# Fitting an antibody to the helices of a DNA binding protein

The surface this antibody covers is mostly helical: two helical stretches, the second rich in acidic side chains, joined by a short loop and bordered by a piece of strand. It belongs to a DNA binding protein, and the binder is an antibody Fv.

Target sequence: MAGPKPFNDTLVQLRYGELHDELTDAINEVVTKVASTQKAGKITLTLAFKSGKGGQIEIADELKVVLPKEEKGSTIMFATPEGNLTRQDPRQQTFEGIRSVDQELQARKDAEAPAALQVRAAAGGA

Starting design: VH: EVHLQQSGPELVKPGASVKMSCKTSGYSFTSLPLHWMKQSHGKSLEWIGGIFPLSGSTTYNQKFKVRATLTVGRSSSTAYMDLRSLTSEDSAVYYCVRGTGTVLTALSVWGAGTTVTVSS VL: DIVLTQSPGSLTVSLGQRATISCRASESVTLYGGSRLHWYQQKPGQSPKLLIYRASNLAFGIPARFNGSGSGTDFALTINPVEADDVATYFCQQYLNSRMTFGGGTKLEIK

Structure prediction before any mutation:
């Protein structure tokens, strides 16, 4: 009986070369992102084996790529007692006061804004 | 030098079968997948299927799965395609093709093609 | 199946001019940052010949006047300058999810 075949012989067979080419691209992408961000990335290859109906072995492959992410800024907001978010610290009063429920005559009419949905026109919320 | 030598032209009647060959040389036959393509006159290419000679494993375009069979003779380094129940729409040039060594899904080595003519 | 739509279907240019051939995929053929879109040249009476692999890489022995570009769903093959030897039909090809497909072809002619 011949000994075990090299793993690479199996690798190039999976999906008729598709996995090989996917791994080539995945390594390139991870290395590029690691170099540009200086943060870690990861590649995980999973091979699942099971017996088929005719006694053959079925092999499923799964390739996961975790790329490093660029830093994003943050938004600072304050919580109200109702559980809403506001940009103003609710412990600071404003001169305008807070009136958002409805503009009496105009409050019944929808804003004409097409894509930006706006609850009733009014200044901030209490 | 990598070379794919395809069998000569075939003239057959409707309903017949044809088996064409693709003899390979200049590389390890078992190490890379082979694909078969159909090209009707003046048209683009259709993928019929692929075979990995090491395992004999095959994959087919569903359109051809019922009528096409891909096999290999490892000792002769030859791939075969058997196409059954031929109609006039099967008149075409059929190519055997191999990928590159570095990008296995890009098709770098083409046989000269086998012309199949189905005439009534 | 991923449908590859080439445009134009035929193209006539003068010697020395630029030719541009488009290939649009019905869904992305870019996975893990790599585009699995390849270009072939087929001269009359000959087998197809690989020109460009992975969207932009020249195949062995292909002159630098051939250039591939694009990603995702939109790709182009540019020939600059066009020479008489470039009279052929050009195809794009992809192979994802065990399904290989080709574009319909673009015939290049010299006026």
């Amino acid at each position: 009986m011949a000994g075990p075949k090299p793993f690479n012989d199996t690798l190039v067979q999976l999906r008729y070369g598709e996995l090989h080419d996917e791994l080539t691209d995945a390594i390139n992408e991870v290395v590029t992102k690691v170099a540009s961000t200086q943060k870690a990335g990861k590649i995980t290859l999973t091979l699942a084996f099971k017996s088929g109906k005719g006694g053959q072995i079925e092999i499923a492959d799964e390739l996961k790529v975790v790329l490093p992410k660029e830093e994003k800024g943050s938004t600072i907001m304050f919580a109200t007692p109702e559980g809403n978010l506001t940009r103003q610290d609710p412990r600071q009063q404003t001169f305008e006061g807070i009136r958002s429920v409805d503009q009496e005559l105009q409050a019944r009419k929808d804003a004409e804004a097409p894509a930006a949905l706006q609850v009733r026109a009014a200044a901030g919320g209490a | 030098e990598v070379h794919l030598q395809q069998s000569g032209p075939e003239l057959v009647k409707p309903g017949a079968s044809v088996k064409m060959s693709c003899k390979t040389s200049g590389y390890s036959f078992t190490s890379l997948p082979l694909h078969w393509m159909k090209q009707s006159h003046g048209k683009s290419l259709e993928w019929i299927g692929g075979i990995f000679p090491l395992s004999g494993s095959t994959t087919y375009n569903q359109k051809f799965k019922v009528r096409a069979t891909l096999t290999v003779g490892r000792s002769s380094s030859t791939a075969y395609m058997d196409l059954r129940s031929l109609t006039s729409e099967d008149s075409a040039v059929y190519y055997c093709v191999r990928g590159t060594g570095t990008v296995l899904t890009a098709l770098s080595v083409w046989g000269a093609g086998t012309t199949v003519t189905v005439s009534s | 199946d991923i449908v590859l739509t080439q445009s134009p279907g035929s193209l006539t240019v003068s010697l020395g001019q630029r030719a541009t051939i488009s290939c649009r995929a019905s869904e992305s053929v870019t996975l893990y940052g790599g585009s699995r879109l390849h270009w072939y040249q087929q001269k009359p009476g000959q087998s197809p010949k690989l020109l460009i692999y992975r969207a932009s890489n020249l195949a062995f022995g292909i002159p630098a006047r051939f250039n591939g570009s694009g990603s995702g769903t939109d790709f182009a093959l540019t020939i600059n300058p066009v020479e008489a030897d470039d009279v052929a039909t050009y195809f794009c090809q992809q192979y994802l999810n065990s399904r290989m497909t080709f574009g319909g072809g673009t015939k290049l002619e010299i006026k």

The structures here are computer models, and every verdict on binding is predicted from them rather than measured. Numbering runs sequentially along each chain. Residues marked VH or VL belong to the antibody, and all others to the target. Each candidate is compared with the template, the best design up to that point.

## The target's loop and its neighboring helices

Q: VH Pro33 rests against Tyr16, and VH Phe52 against Val12, Gln13 and Tyr16. What happens on changing VH proline 33 to arginine and VH phenylalanine 52 to asparagine?

A: Predicted affinity is lower, and the model finds no convincing placement for the antibody. Two polar replacements probably suit the ring of Tyr16 poorly, though either could be responsible.

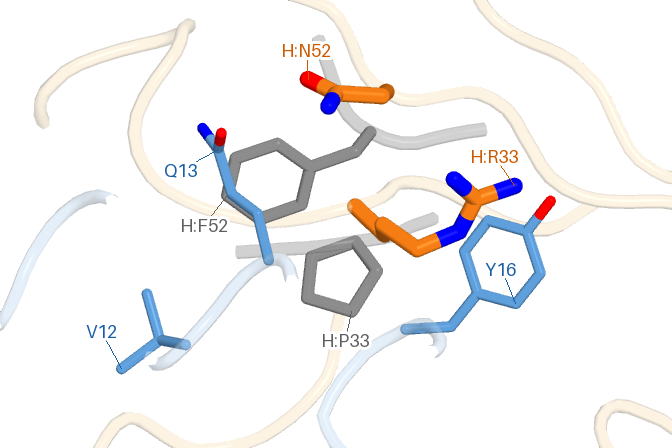
VH proline 33 to arginine and VH phenylalanine 52 to asparagine near Val12, Gln13 and Tyr16, with old side chains gray, new ones orange and target residues blue. Each close-up shows one of several predicted models, with close polar atoms joined by dashes; the description keeps to bonds found in a majority of the models.

Q: VH Ile51 grazes Tyr16. VL Tyr32 lies against Glu22, Asp25, Ala26, Leu63 and Val65, and hydrogen bonds to the Leu63 backbone. What about VH isoleucine 51 to proline with VL tyrosine 32 to valine?

A: This candidate is less likely to bind, by the model, and its position is uncertain. Valine lacks tyrosine's reach and hydroxyl, while proline may distort CDR-H2.

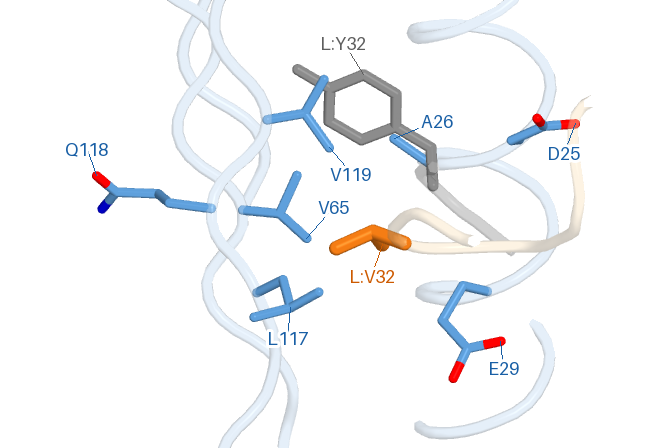
VL tyrosine 32 to valine, with Asp25, Ala26, Glu29 and Val65 among the target residues drawn.

Q: VH Phe52 meets Val12, Gln13 and Tyr16, while VH Val103 only brushes Asp21. How do VH phenylalanine 52 to isoleucine and VH valine 103 to methionine fare?

A: Predicted affinity is much higher, and this becomes the template. VH Ile52 keeps Gln13 and Tyr16, and VH Met103 lies along Asp21 and Thr24. VH Ser31 gains contact with Asp9 and VH Thr105 packs against Asp21, although VH Ser57 loses its backbone hydrogen bond to Tyr16. Methionine's reach and isoleucine's compact, nonpolar shape could both contribute.

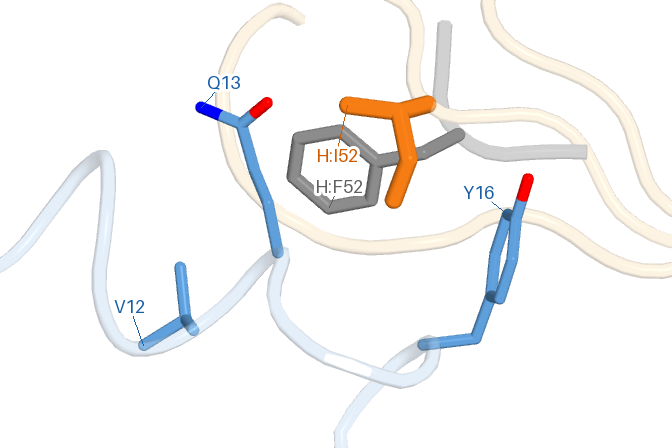
VH phenylalanine 52 to isoleucine beside Val12, Gln13 and Tyr16.

## The light chain and the rim of the interface

Q: VL Gly33 and VL Gly34 skim Glu29 and Asp25, respectively. What comes of VL glycine 33 to histidine and VL glycine 34 to asparagine?

A: The pair is predicted to weaken binding sharply, and no reliable complex emerges. Glycine permits backbone angles that other residues resist, so CDR-L1 may need one or both glycines for its shape.

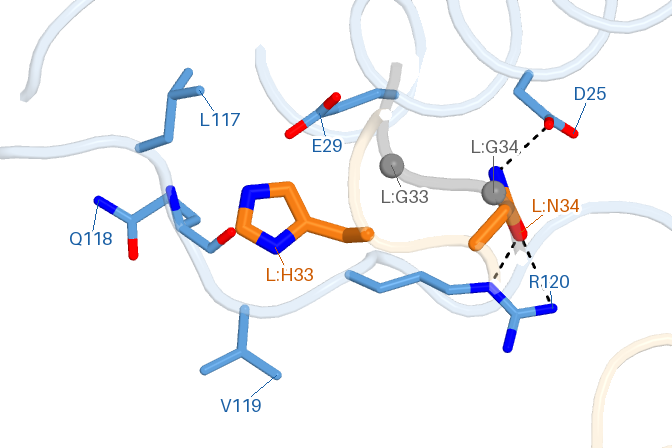
VL glycine 33 to histidine and VL glycine 34 to asparagine, with target residues including Asp25 and Glu29.

Q: In this template, VH Ser55 scarcely reaches Gln13, and VL Tyr95 sits against Tyr16. What follows from VH serine 55 to asparagine and VL tyrosine 95 to phenylalanine?

A: Predicted affinity is about the same, so the template stays. VH Asn55 makes no lasting contact, while VL Phe95 touches both Tyr16 and Glu18. VH Leu54 also picks up Lys5, and VL Ser98 hydrogen bonds to Glu18. The hydroxyl at VL 95 appears dispensable.

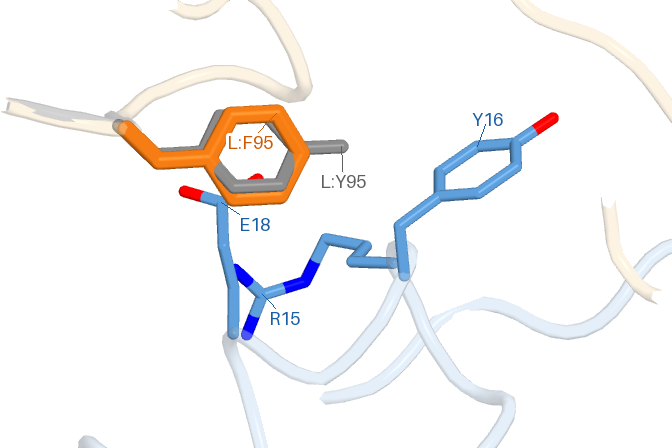
VL tyrosine 95 to phenylalanine beside Arg15, Tyr16 and Glu18.

Q: VH Ser55 lightly touches Gln13, and VL Tyr32 spans the acidic helix and the strand. What about VH serine 55 to leucine with VL tyrosine 32 to isoleucine?

A: The calculation strongly disfavors this candidate and cannot place it with confidence. Nonpolar character alone may not replace tyrosine's flat ring and hydrogen bond, though the leucine could also be at fault.

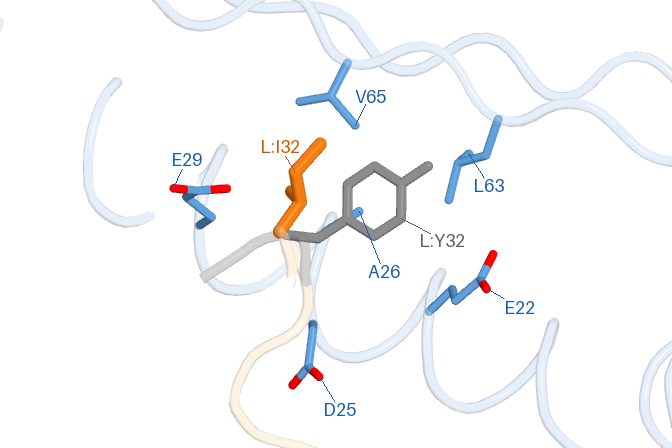
VL tyrosine 32 to isoleucine, laid onto the template's pose near Glu22, Asp25, Ala26, Leu63 and Val65.

## The heavy chain around Asp9, Gln13 and Tyr16

Q: VH Ser31 contacts Asp9, VH Leu54 contacts Gln13, and VL Tyr95 contacts Tyr16. How does a candidate with VH serine 31 to asparagine, VH leucine 54 to alanine and VL tyrosine 95 to phenylalanine compare?

A: It is predicted to bind more tightly, and all three swaps carry forward. VH Asn31 stays on Asp9, VH Ala54 just brushes Lys5 and Gln13, and VL Phe95 again adds Glu18. That phenylalanine also appeared in a neutral candidate, so the VH swaps may matter, but the contacts offer no clear explanation.

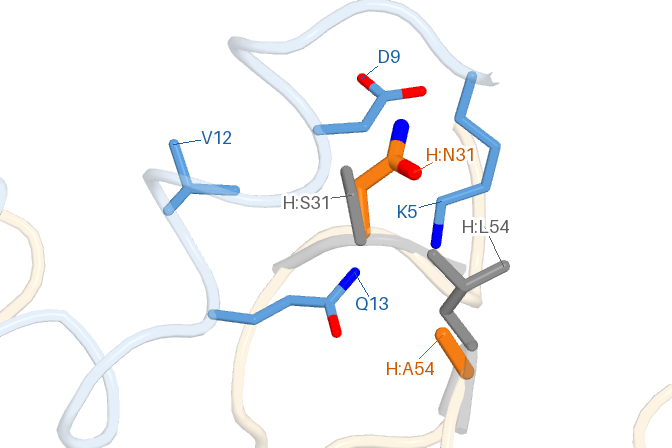
VH serine 31 to asparagine and VH leucine 54 to alanine near Lys5, Asp9, Val12 and Gln13.

Q: VH Phe29 has no consistent target contact, and VH Pro33 rests on Tyr16. What do VH phenylalanine 29 to asparagine and VH proline 33 to alanine do?

A: Predicted affinity is higher, making this the template. VH Asn29 remains clear of the target, and VH Ala33 keeps Tyr16. VH Asn31 now packs against Gln13 and VH Ser55 hydrogen bonds to it, while VL Arg54 loses some packing on Asp25. Either swap might let CDR-H1 settle closer to the helix.

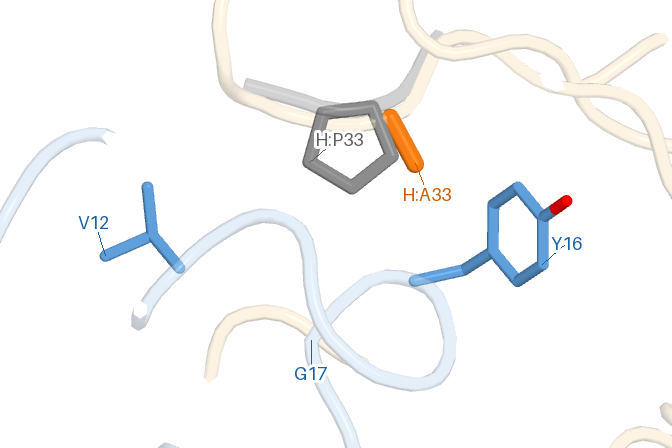
VH proline 33 to alanine beside Val12, Tyr16 and Gly17.

## CDR-L1 and CDR-H1 at opposite ends of the site

Q: VH Ser55 hydrogen bonds to Gln13, VL Tyr32 bridges helix and strand, and VL Gly34 skims Asp25. What results from VH serine 55 to alanine, VL tyrosine 32 to tryptophan and VL glycine 34 to leucine?

A: The model predicts weaker binding. VL Trp32 keeps most of the packing and adds Glu29, but loses Asp25 and the hydrogen bond to Leu63. VL Leu34 lies against Asp25, VH Ala55 cannot hydrogen bond through its side chain, and VH Met103 leaves Thr24. The added bulk apparently fails to repay these losses.

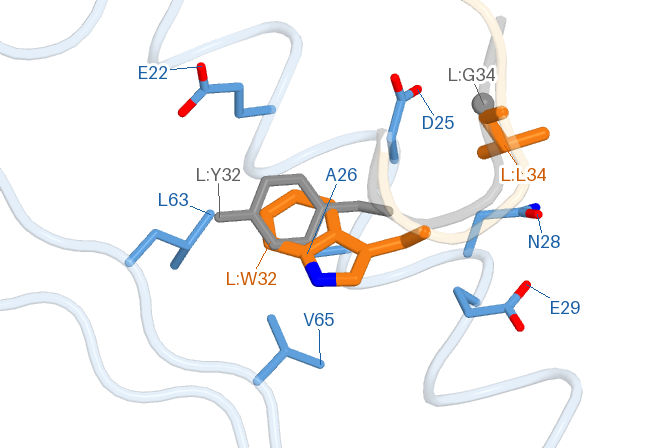
VL tyrosine 32 to tryptophan and VL glycine 34 to leucine near Glu22, Asp25, Glu29, Leu63 and Val65.

Q: VH Leu32 touches Val12, VL Gly33 grazes Glu29, and VL Phe95 meets Tyr16 and Glu18. What about VH leucine 32 to tyrosine, VL glycine 33 to tyrosine and VL phenylalanine 95 to glutamate?

A: This candidate is far less likely to bind, by the model, which yields no trustworthy arrangement. The glutamate could repel Glu18, and either new ring could crowd its loop.

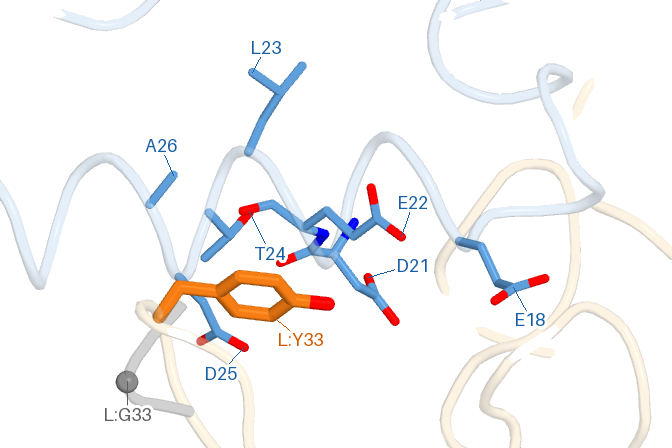
VL glycine 33 to tyrosine, laid onto the template's pose, with target residues from Glu18 to Ala26.

Q: VH Asn31 touches Asp9 and hydrogen bonds to Gln13. VH Thr105 packs against Glu18 and Asp21 and hydrogen bonds to the latter. How do VH asparagine 31 to aspartate and VH threonine 105 to serine compare?

A: Predicted affinity is essentially unchanged, and neither swap is kept. VH Asp31 gains a salt bridge to Lys5 but sits near the like charge of Asp9. VH Ser105 retains the hydrogen bonds without the packing, and VH Ser55 loses its bond to Gln13. Gains and losses plausibly cancel.

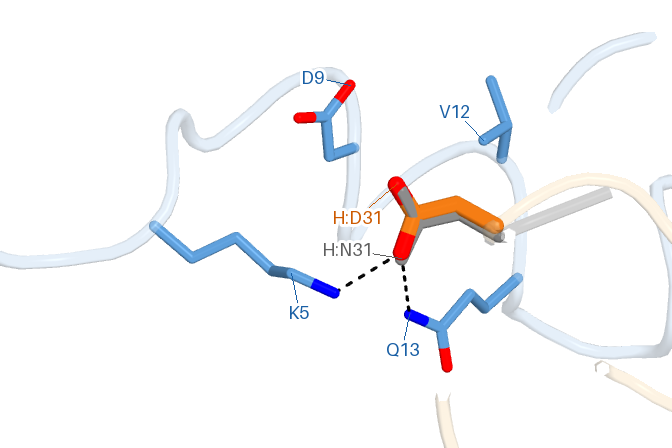
VH asparagine 31 to aspartate among Lys5, Asp9, Val12 and Gln13.

Q: VH Asn31 bonds to Gln13, VL Tyr32 reaches Leu63 and Val65, and VL Gly33 skims Glu29. What follows from VH asparagine 31 to serine, VL tyrosine 32 to serine and VL glycine 33 to proline?

A: Predicted affinity is lower. VH Ser31 keeps its packing but not the hydrogen bond. VL Pro33 rests on Glu29, which VL Ser32 only brushes. Losing the tyrosine's whole footprint is a likely cost, despite small packing gains elsewhere.

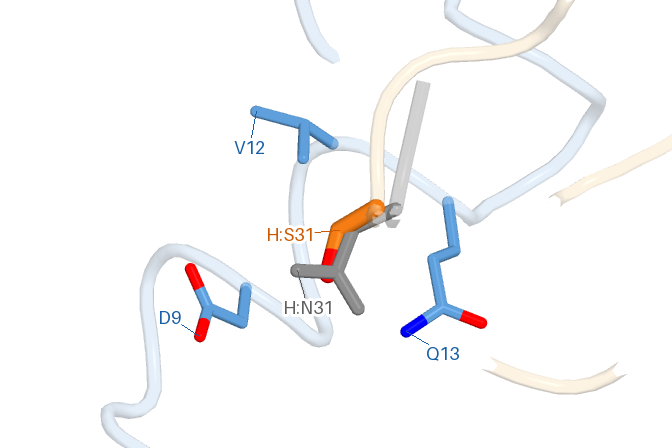
VH asparagine 31 to serine beside Asp9, Val12 and Gln13.

Q: VH Leu32 lies against Val12, and VH Ala33 against Tyr16. What happens with VH leucine 32 to valine and VH alanine 33 to lysine?

A: The model predicts much weaker binding. VH Val32 hardly reaches Val12. VH Lys33 still touches Tyr16, but the hydrogen bonds from VH Ser55 to Gln13 and from the VH Thr58 backbone to Tyr16 disappear. Together with the earlier arginine, this suggests that a long, charged side chain fits poorly at VH 33.

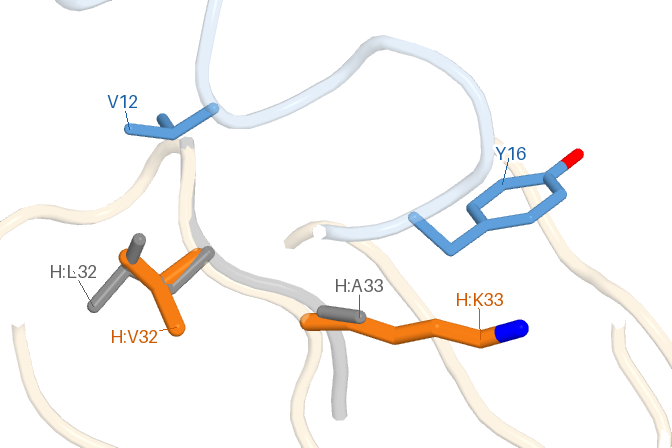
VH leucine 32 to valine and VH alanine 33 to lysine beside Val12 and Tyr16.

## CDR-H3 and the arginines facing Asp25

Q: VH Met103 covers Asp21 and Thr24, and VL Arg54 forms a salt bridge with Asp25. What about VH methionine 103 to arginine with VL arginine 54 to tyrosine?

A: The calculation disfavors the pair. VH Arg103 touches the same residues without forming a salt bridge, and VL Tyr54 trades the charge pairing with Asp25 for a hydrogen bond and packing. On this acidic helix, the placement of a positive charge seems to matter.

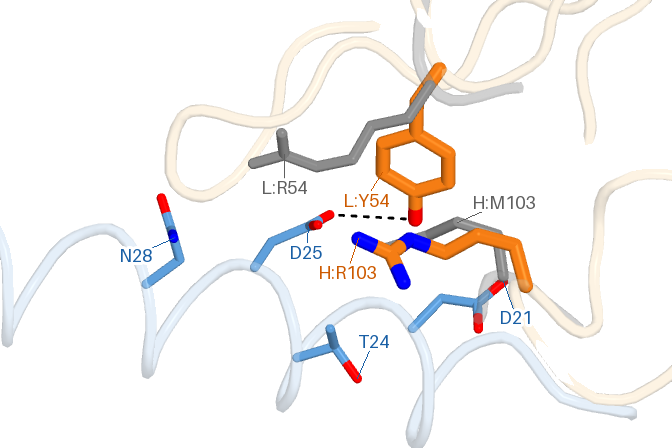
VH methionine 103 to arginine and VL arginine 54 to tyrosine near Asp21, Thr24, Asp25 and Asn28.

Q: VH Leu104 nestles against Val12, Gly17 and His20, VH Thr105 hydrogen bonds to Asp21, and VL Arg36 pairs with Asp25. How do VH leucine 104 to methionine, VH threonine 105 to valine and VL arginine 36 to leucine fare?

A: Predicted affinity is far lower, with no dependable binding geometry. Removing both a hydroxyl and a positive charge probably leaves the target's acidic groups short of partners, and methionine may fit differently too.

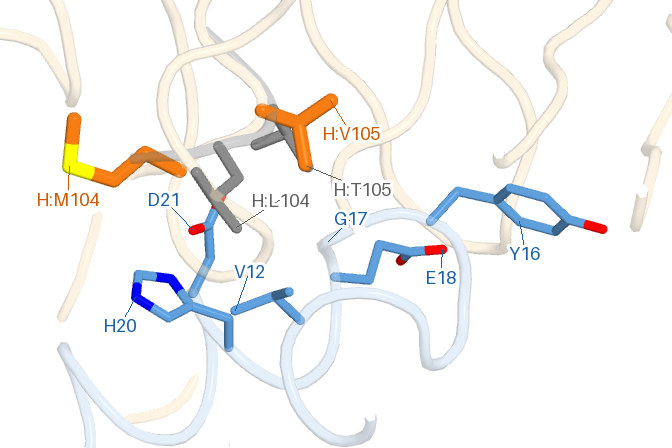
VH leucine 104 to methionine and VH threonine 105 to valine, laid onto the template's pose near Val12, Gly17, His20 and Asp21.

## What this surface asks of a binder

The best design carries VH Asn29, Asn31, Ala33, Ile52, Ala54 and Met103, plus VL Phe95. It is predicted to bind much more tightly than the start, with a confidently modeled interface.

Final design: VH: EVHLQQSGPELVKPGASVKMSCKTSGYSNTNLALHWMKQSHGKSLEWIGGIIPASGSTTYNQKFKVRATLTVGRSSSTAYMDLRSLTSEDSAVYYCVRGTGTMLTALSVWGAGTTVTVSS VL: DIVLTQSPGSLTVSLGQRATISCRASESVTLYGGSRLHWYQQKPGQSPKLLIYRASNLAFGIPARFNGSGSGTDFALTINPVEADDVATYFCQQFLNSRMTFGGGTKLEIK

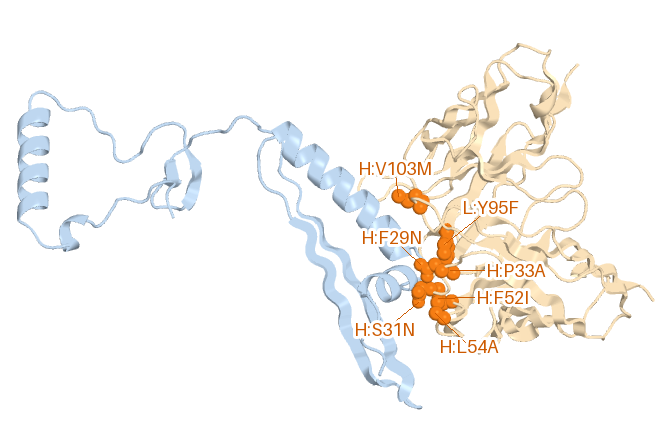
The whole final complex, with the target pale blue, the binder pale orange and side chains that differ from the start as orange spheres.

Because swaps always came in groups, these lessons are inferences. Around Tyr16, the predictions favor a small residue at VH 33, a compact nonpolar one at VH 52 and an aromatic ring at VL 95. Nearby, they favor leucine at VH 32 against Val12, and hydrogen bonding partners for Gln13 at VH 31 and VH 55.

Along the acidic helix, they favor methionine at VH 103, leucine at VH 104, a hydroxyl at VH 105 for Asp21, and arginines at VL 36 and VL 54 for Asp25. Tyrosine suits VL 32, where it spans helix and strand and bonds to the Leu63 backbone.

The predictions argue against long, charged side chains at VH 33, a negative charge at VL 95, and replacing VL Tyr32 or the two glycines that follow it.